# Fitting an antibody to a RadC-like protein

The surface covered by this antibody Fv was a patch of loops, helices and strands on the DNA repair protein RadC-like protein from Novosphingobium. None of the binders was made or assayed; all structures and outcomes were computed.

Target sequence: MLSRDFPPLLADMMGPLAREVLLIAYLDTHGHALGHVFLGGEDANAVHGRYRPLIAPALRLGAAGFLLAHNHPSGDPRPSAADIRATHGLQALGRALELEFADHLVVGGRQVTSMRACGLLGGRIERRRRAA

Starting design: VH: QVQLVQSGAEVKKPGASVKVSCKASGYIFTRRPIHWVRQAPGQGLEWMGWIKPVNGNTNYAQKVQGRVTMTADTSTSTAYMDLRSLRSDDTAVYYCARSLGFITIGVWGQGTTVTVSS VL: DIVMTQTPLSLSVTPGQPASISCKSSQSVLNWLGFYLLYWYLQKPGQPPQLLIYEASKRASGVPDRFSGSGSGTDFTLKISRVEAEDVGIYYCMQSLPEPETFGQGTKVEIK

The predicted pose of the binder on its target:
């Protein structure tokens, strides 16, 4: 269940893993989880090239938005340039589908970096919504 | 272009029931919850609950728990709010509203006046 | 339930002058994701409410830039830099952090 305790829980679960794992959590309008998907190995790398399968469960669940998390087995919690590019692509796709991109959490060892808190989401302030 | 069009005004006696409809257009009906909010004459806004058309799940405000049923018909893109055992203090304008992203109450219907009088 | 308290409850403004409405929540409306789940609505006479501000400070689509929202913690403010005749109506704040969603009492804005 997603809450203020989720980032520490995520560090305990994903920090020790020897391979990259991607978590996608699908959120309701209150930020509560409706469901999630874990992807590992080759599927985790597919994020950069196959966005639609990652978004489709959000539409089926009637989600308001989604959150990404992945780990770096190296223990380095800093987002890579590739992580930033993938994040921006998913933000744009979500925006086109009226799905909010809540955050991308990067786990390195016992540390969790929030890309939102670091100002890395889109590199600028959220753009205006489409006119009614 | 998102629109929520509600059924017409109703006059009811105490003890009766009323069922207000809310027909949605301009989006995929199952992708967003529908909230119901009411406003008694001269009063503020009161949240009544929501329904998720994707699975029919509901959550009701405590004040109306037991007297309200919210439903959704995905084949007609229509949400319904059924309020039973009506009392005079249920006289209000009833609004349906759709969420928009993390905005829980974003787009509003035009309102349906329900008058409960003996 | 979170109680939302608005002040003032009524406001009479000369056209072209600023207006300011306060909304205080009985507890924080900041969710774990870092979003303030705090909204402002305007209900013009004879109309349903319409969204003005979400996330405490973000203007909804089509809302003129004379409307601005601010605040943090439990104290929030809606400002209208220059009130126009079309701005008359009742302004409500609302929170959606825990259910139930709760509204302030409303602030009636009138032209003097």
């Amino acid at each position: 269940m997603l809450s203020r305790d989720f980032p520490p829980l995520l560090a305990d679960m994903m920090g020790p893993l020897a391979r990259e794992v991607l978590l996608i959590a699908y959120l309701d309008t209150h930020g509560h989880a409706l469901g999630h998907v874990f992807l590992g190995g080759e599927d985790a790398n597919a994020v950069h090239g196959r966005y639609r399968p990652l978004i489709a469960p959000a539409l089926r669940l009637g989600a308001a938005g989604f959150l990404l998390a992945h780990n770096h087995p190296s223990g380095d919690p800093r987002p890579s340039a590739a992580d930033i590019r993938a994040t921006h692509g998913l933000q744009a796709l979500g925006r086109a589908l009226e799905l909010e991109f809540a955050d991308h959490l990067v786990v390195g060892g016992r540390q969790v970096t929030s890309m939102r808190a670091c100002g890395l989401l889109g590199g600028r302030i959220e753009r205006r919504r489409r006119a009614a | 272009q998102v629109q929520l069009v509600q059924s017409g005004a109703e006059v009811k006696k105490p003890g009766a029931s009323v069922k207000v409809s809310c027909k949605a257009s301009g989006y995929i009906f199952t992708r967003r919850p529908i909230h119901w909010v009411r406003q008694a004459p001269g009063q503020g806004l009161e949240w009544m609950g929501w329904i998720k058309p994707v699975n029919g799940n509901t959550n009701y405000a405590q004040k109306v728990q037991g007297r309200v049923t919210m439903t959704a018909d995905t084949s007609t893109s229509t949400a319904y709010m059924d309020l039973r055992s009506l009392r005079s203090d249920d006289t209000a304008v009833y609004y349906c509203a759709r969420s928009l992203g993390f905005i829980t109450i974003g787009v509003w219907g035009q309102g349906t006046t329900v008058t409960v009088s003996s | 339930d979170i109680v939302m308290t608005q002040t003032p409850l009524s406001l009479s403004v000369t056209p072209g002058q600023p207006a300011s409405i306060s909304c205080k929540s009985s507890q924080s409306v900041l969710n774990w994701l870092g979003f303030y789940l705090l909204y402002w609505y305007l209900q013009k006479p004879g109309q349903p409410p319409q969204l003005l501000i979400y996330e405490a400070s973000k203007r909804a689509s089509g809302v003129p830039d004379r409307f601005s929202g601010s605040g943090s913690g439990t104290d929030f403010t809606l400002k209208i830099s220059r009130v126009e005749a079309e701005d008359v109506g009742i302004y409500y704040c609302m929170q959606s952090l825990p259910e139930p969603e709760t509204f302030g009492q409303g602030t009636k804005v009138e032209i003097k």

Numbering ran sequentially along each chain. Initially, VH Arg32 and Arg98 formed salt bridges with target Glu98, VH Phe102 lay across the patch around target Leu27 and Ala64, and VL Trp32 rested against the target's N-terminal segment. Each mutant was built on the best design so far, the template.

## 1. VH Gly101Gln

With VH Gly101Gln in place, the binder was predicted to underperform the template. This CDR-H3 glycine had grazed target Thr29, Ala64, Glu98 and Glu100, and the mutant could not be placed reliably. There was probably little room for a side chain.

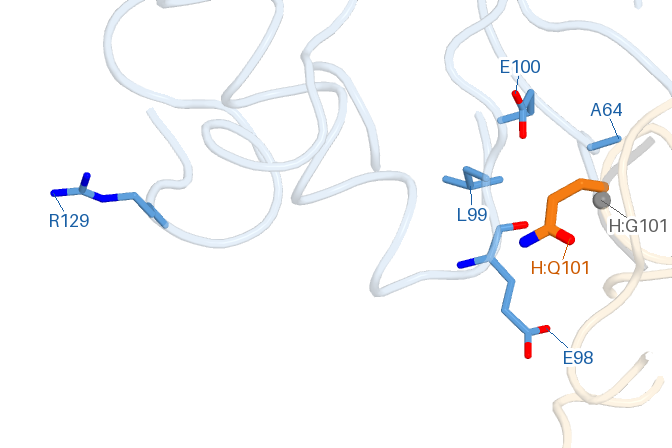
VH Gly101Gln near target Ala64, Glu98 and Glu100, with the old residue gray, the new orange and the target's residues blue. The close-ups each come from a single predicted structure, whose polar contacts are dashed; only those that persist from model to model count as bonds in the text.

## 2. VL Pro98Gln

Predicted binding under VL Pro98Gln was preserved. The CDR-L3 proline had made no lasting contact, and glutamine only brushed target His30. A like-charge approach between VL Lys58 and target Arg116 disappeared without evident benefit, and the template stayed.

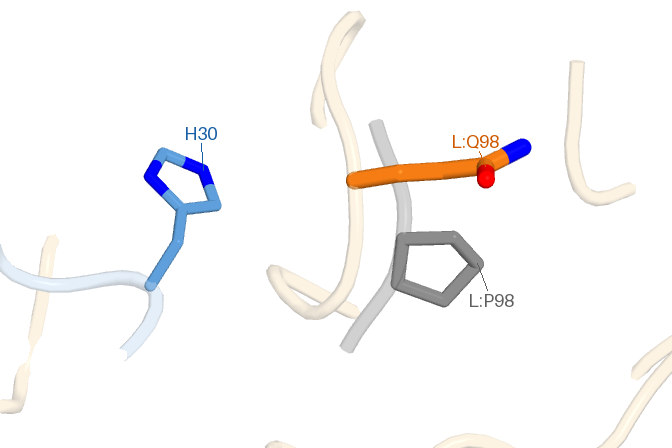
VL Pro98Gln near target His30.

## 3. VL Leu97Tyr and Glu101His

The mutant combining VL Leu97Tyr and Glu101His looked, in prediction, like a worse binder than the template. In CDR-L3, the leucine had skimmed target His30 and the glutamate had hydrogen-bonded to it. No dependable pose emerged; added bulk, loss of that bond, or both could have been responsible.

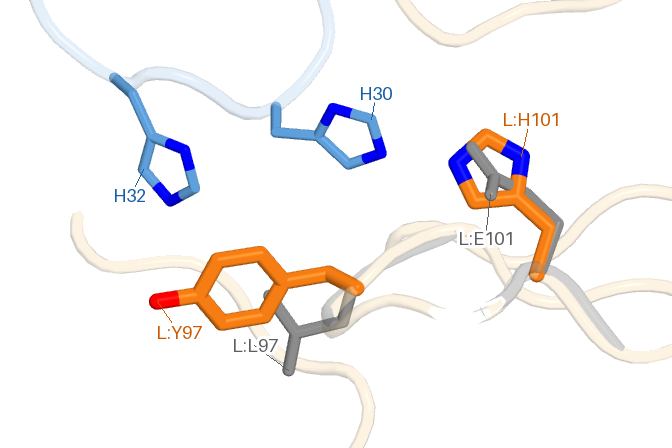
VL Leu97Tyr and Glu101His laid onto the template's pose, near target His30 and His32.

## 4. VL Leu37Arg

The modelled interaction of the VL Leu37Arg mutant gained strength over the template. Leucine in CDR-L1 had found no stable partner, whereas arginine, long and rich in hydrogen-bond donors, bonded to the backbone of target Thr29. VH Pro33 and Thr104 also settled against target Thr29 and His30, respectively. This mutant became the template.

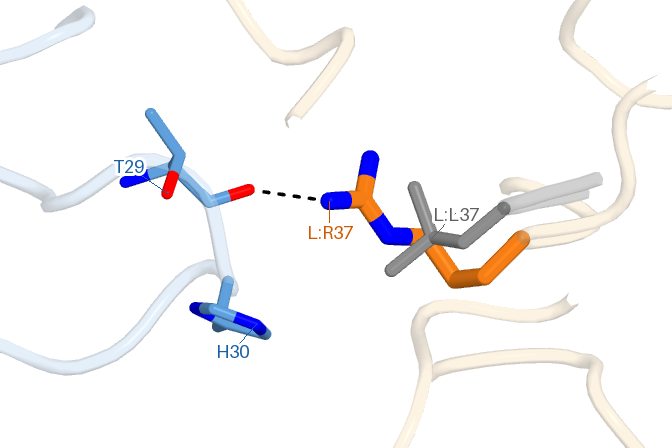
VL Leu37Arg near target Thr29 and His30.

## 5. VL Trp32Ser and Arg37Asn

The binder was modified through VL Trp32Ser and Arg37Asn, and its predicted affinity fell sharply. The tryptophan had covered target Leu2, Ser3, Arg4, Phe6 and Leu67, while the arginine had held the backbone of target Thr29. The mutant's placement was uncertain. Serine probably offered too little surface and asparagine too little reach, but their effects could not be separated.

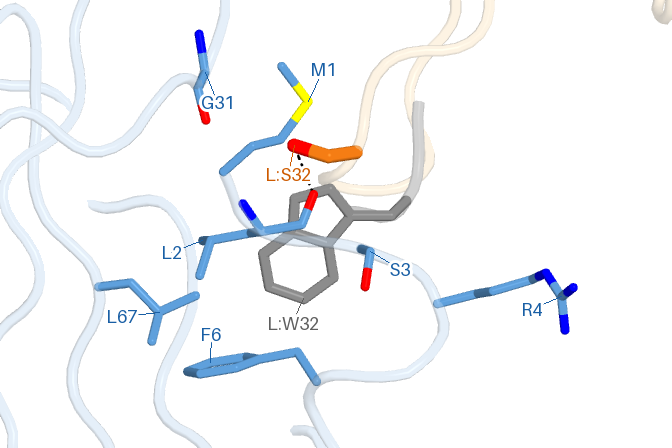
VL Trp32Ser near target Leu2, Ser3, Arg4, Phe6 and Leu67.

## 6. VH Lys52Arg

With VH Lys52Arg in place, the binder was expected to match the template. Either residue at this CDR-H2 position formed a salt bridge with target Asp28, so one positive charge apparently served as well as another. Lysine stayed.

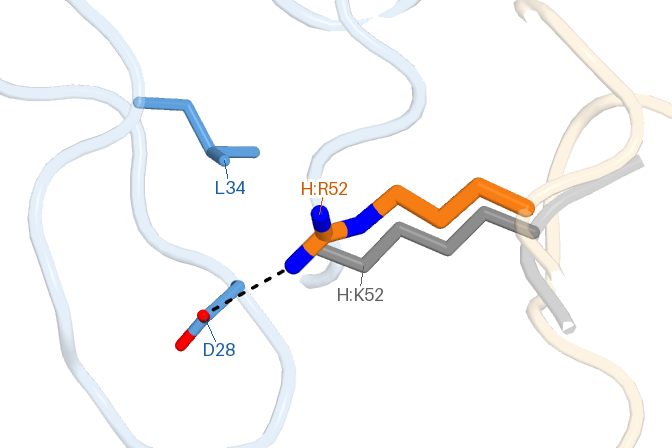
VH Lys52Arg near target Asp28 and Leu34.

## 7. VH Arg31His

Under VH Arg31His, computed binding was maintained. Like the CDR-H1 arginine, histidine leaned on target Leu59, and it added a hydrogen bond to that residue's backbone. The extra bond brought no apparent gain, and the edit was not kept.

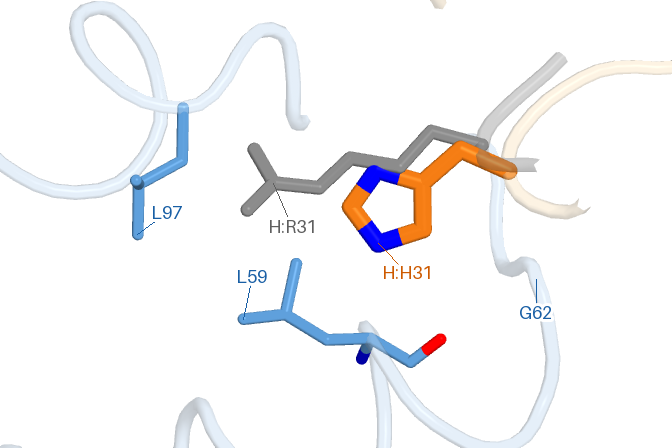
VH Arg31His near target Leu59, Gly62 and Leu97.

## 8. VH Lys52Arg and VL Glu99Asp

The mutant pairing VH Lys52Arg with VL Glu99Asp looked neither better nor worse than the template in predicted binding. Arginine retained the salt bridge to target Asp28, while the shorter CDR-L3 acid exchanged packing against target His30 for a hydrogen bond. Neither edit was carried forward.

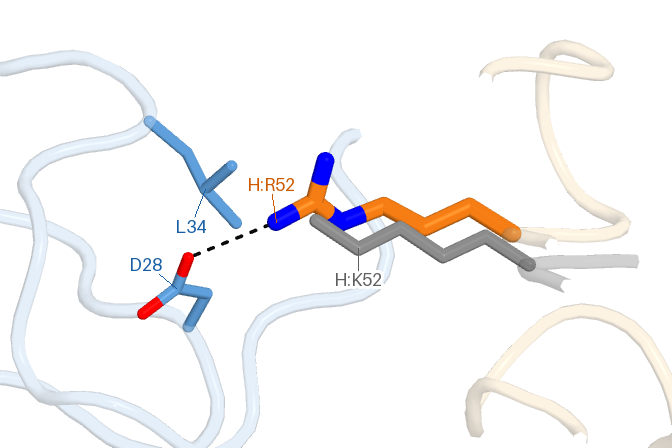
VH Lys52Arg beside target Asp28 and Leu34.

## 9. VH Ser99Asp

The computed interaction of the VH Ser99Asp mutant lost a great deal of strength against the template. The CDR-H3 serine had lightly touched target Thr29; with aspartate, no convincing pose was found. Partly burying a charge may have been costly here.

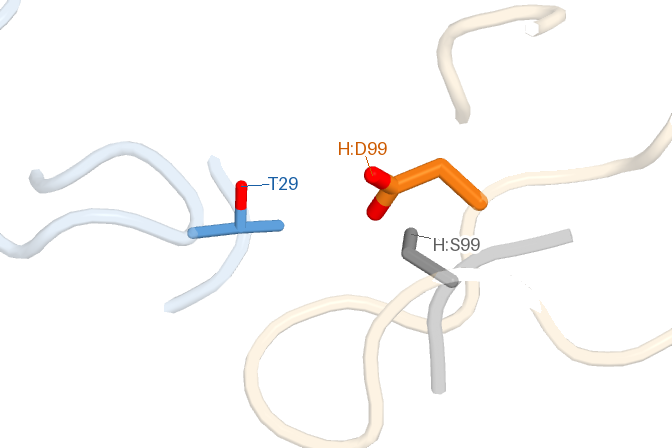
VH Ser99Asp near target Thr29.

## 10. VH Ser99Pro and VL Pro98Gln

VH Ser99Pro and VL Pro98Gln modified the binder together, and its predicted affinity rose. The new proline nestled against target Thr29, which serine had only grazed, while glutamine brushed target His30. VH Pro33 and Thr104 lost their packing against that target loop. Since the glutamine alone had been neutral on an earlier template, proline was the likelier contributor. Both edits entered the template.

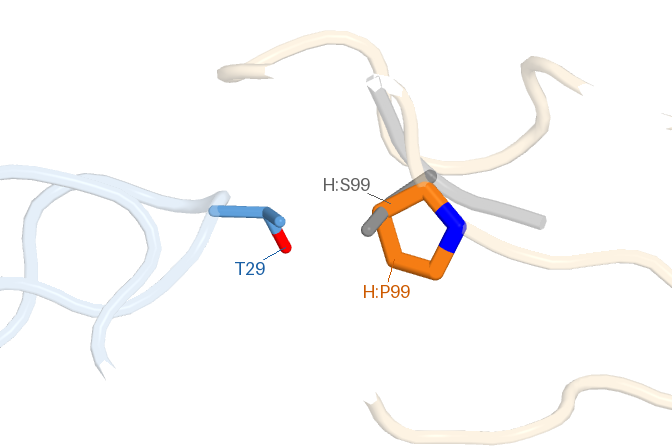
VH Ser99Pro near target Thr29.

## 11. VH Phe102Leu

With VH Phe102Leu in place, the modelled binder appeared to equal the template. In CDR-H3, leucine kept the packing against target Leu27, Thr29, Ala64 and Glu100, lost Gly65 and Ala102, and gained a backbone hydrogen bond to Glu100. The pose shifted: VH Arg32 and Thr104 gained packing, while VH Arg31 left target Leu59 and VL Trp32 left target Leu67. These changes may have balanced out. Phenylalanine stayed.

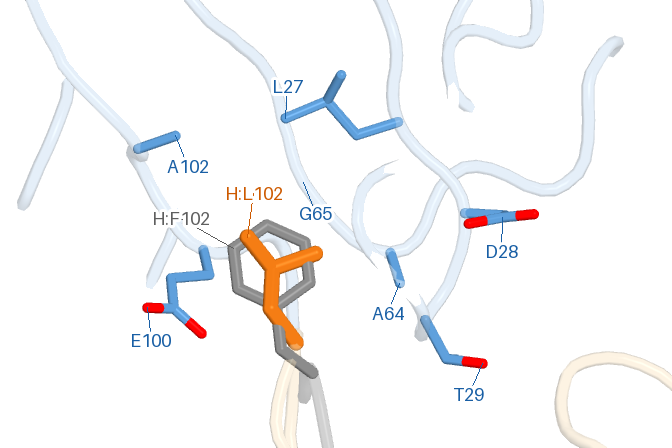
VH Phe102Leu near target Leu27, Thr29, Ala64 and Glu100.

## 12. VH Gly101Lys and VL Arg37Gly

Predicted binding under VH Gly101Lys and VL Arg37Gly was severely impaired. Lysine lay against target Glu100 but approached the positive target Arg128, and glycine gave up the hydrogen bond to target Thr29. The pose moved, and new packing by VH Thr104 and VL Trp32 did not compensate. Either the repulsion or the missing bond could have mattered.

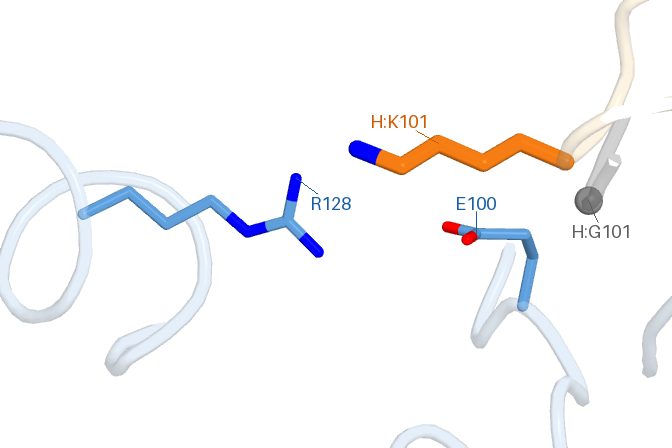
VH Gly101Lys near target Glu100 and Arg128.

## 13. VH Arg32Ser and Arg98Lys

The mutant carrying VH Arg32Ser and Arg98Lys looked, as modelled, like a weaker binder than the template. Serine in CDR-H1 lost arginine's hydrogen bonds to the backbone of target Ala63 and Glu98. In CDR-H3, lysine kept the charge, yet the salt bridge to target Glu98 faded to a glancing contact as the pose shifted. Neither loss could be blamed alone.

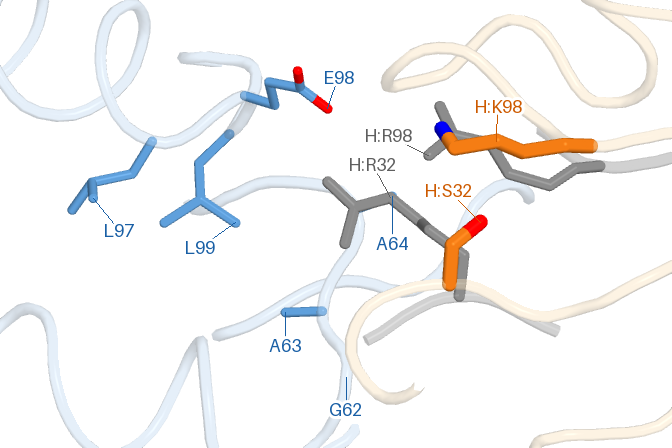
VH Arg32Ser and Arg98Lys near target Ala63, Ala64 and Glu98.

## 14. VH Lys52Arg

The predicted interaction of the VH Lys52Arg mutant gained strength over the current template. Here lysine no longer bridged to target Asp28 and merely skimmed target Leu34. Arginine pressed against that leucine and hydrogen-bonded to the backbone of target Gly62. The edits from mutant 10 had apparently altered the fit, making a previously neutral exchange useful. Arginine joined the template.

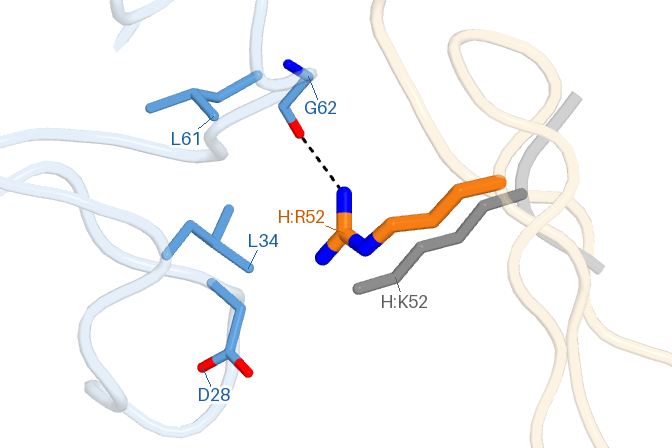
VH Lys52Arg near target Asp28, Leu34 and Gly62.

## 15. VL Trp32Thr

The binder was modified through VL Trp32Thr, and its expected affinity fell. Threonine still met target Ser3 and Arg4 but lost Leu2, Phe6, Pro7 and Leu67. Those lost partners were all nonpolar, suggesting that the broad indole ring mattered for covering hydrophobic surface.

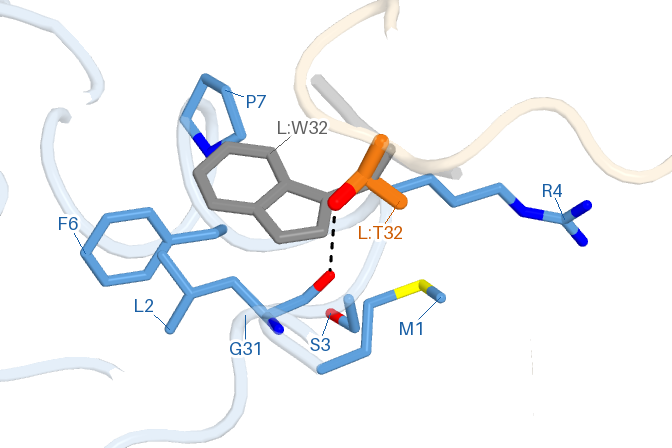
VL Trp32Thr near target Leu2, Ser3, Arg4, Phe6 and Pro7.

## 16. VH Pro99Lys

With VH Pro99Lys in place, the binder was predicted to fall far short of the template. Proline had fitted against target Thr29, and the lysine mutant had no reliable placement. Both charges had now fared badly here, suggesting that the site suited a compact, neutral residue.

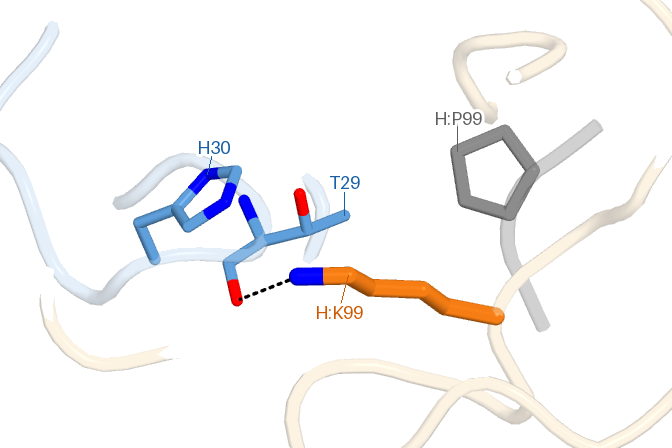
VH Pro99Lys near target Thr29 and His30.

## What the target asked of a binder

The best design was mutant 14, carrying VH Lys52Arg and Ser99Pro with VL Leu37Arg and Pro98Gln. It was predicted to bind far better than the start, with a confidently modelled interface.

Final design: VH: QVQLVQSGAEVKKPGASVKVSCKASGYIFTRRPIHWVRQAPGQGLEWMGWIRPVNGNTNYAQKVQGRVTMTADTSTSTAYMDLRSLRSDDTAVYYCARPLGFITIGVWGQGTTVTVSS VL: DIVMTQTPLSLSVTPGQPASISCKSSQSVLNWLGFYRLYWYLQKPGQPPQLLIYEASKRASGVPDRFSGSGSGTDFTLKISRVEAEDVGIYYCMQSLQEPETFGQGTKVEIK

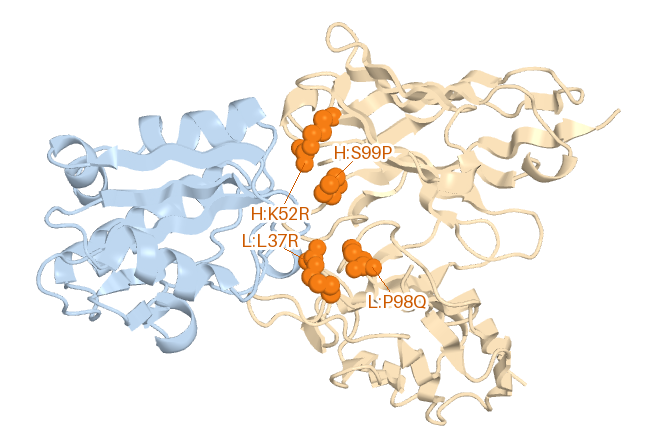
The final complex, with the target pale blue, the binder pale orange and side chains differing from the start as orange spheres.

The predictions favored broad nonpolar contact from tryptophan at VL 32 and a hydrophobic residue at VH 102, where leucine matched phenylalanine. Around target Thr29, they favored compact proline at VH 99 and a backbone-binding arginine at VL 37. Arginine also suited VH 52, though its advantage depended on the template. Paired edits supported, less directly, keeping VH Arg32 and Arg98 beside target Glu98, and VL Leu97 and Glu101 beside target His30.

The changes to avoid, by these predictions, were charge at VH 99, a long side chain replacing VH Gly101, a small polar residue at VL 32, and shortening the arginines that reached the target's backbone.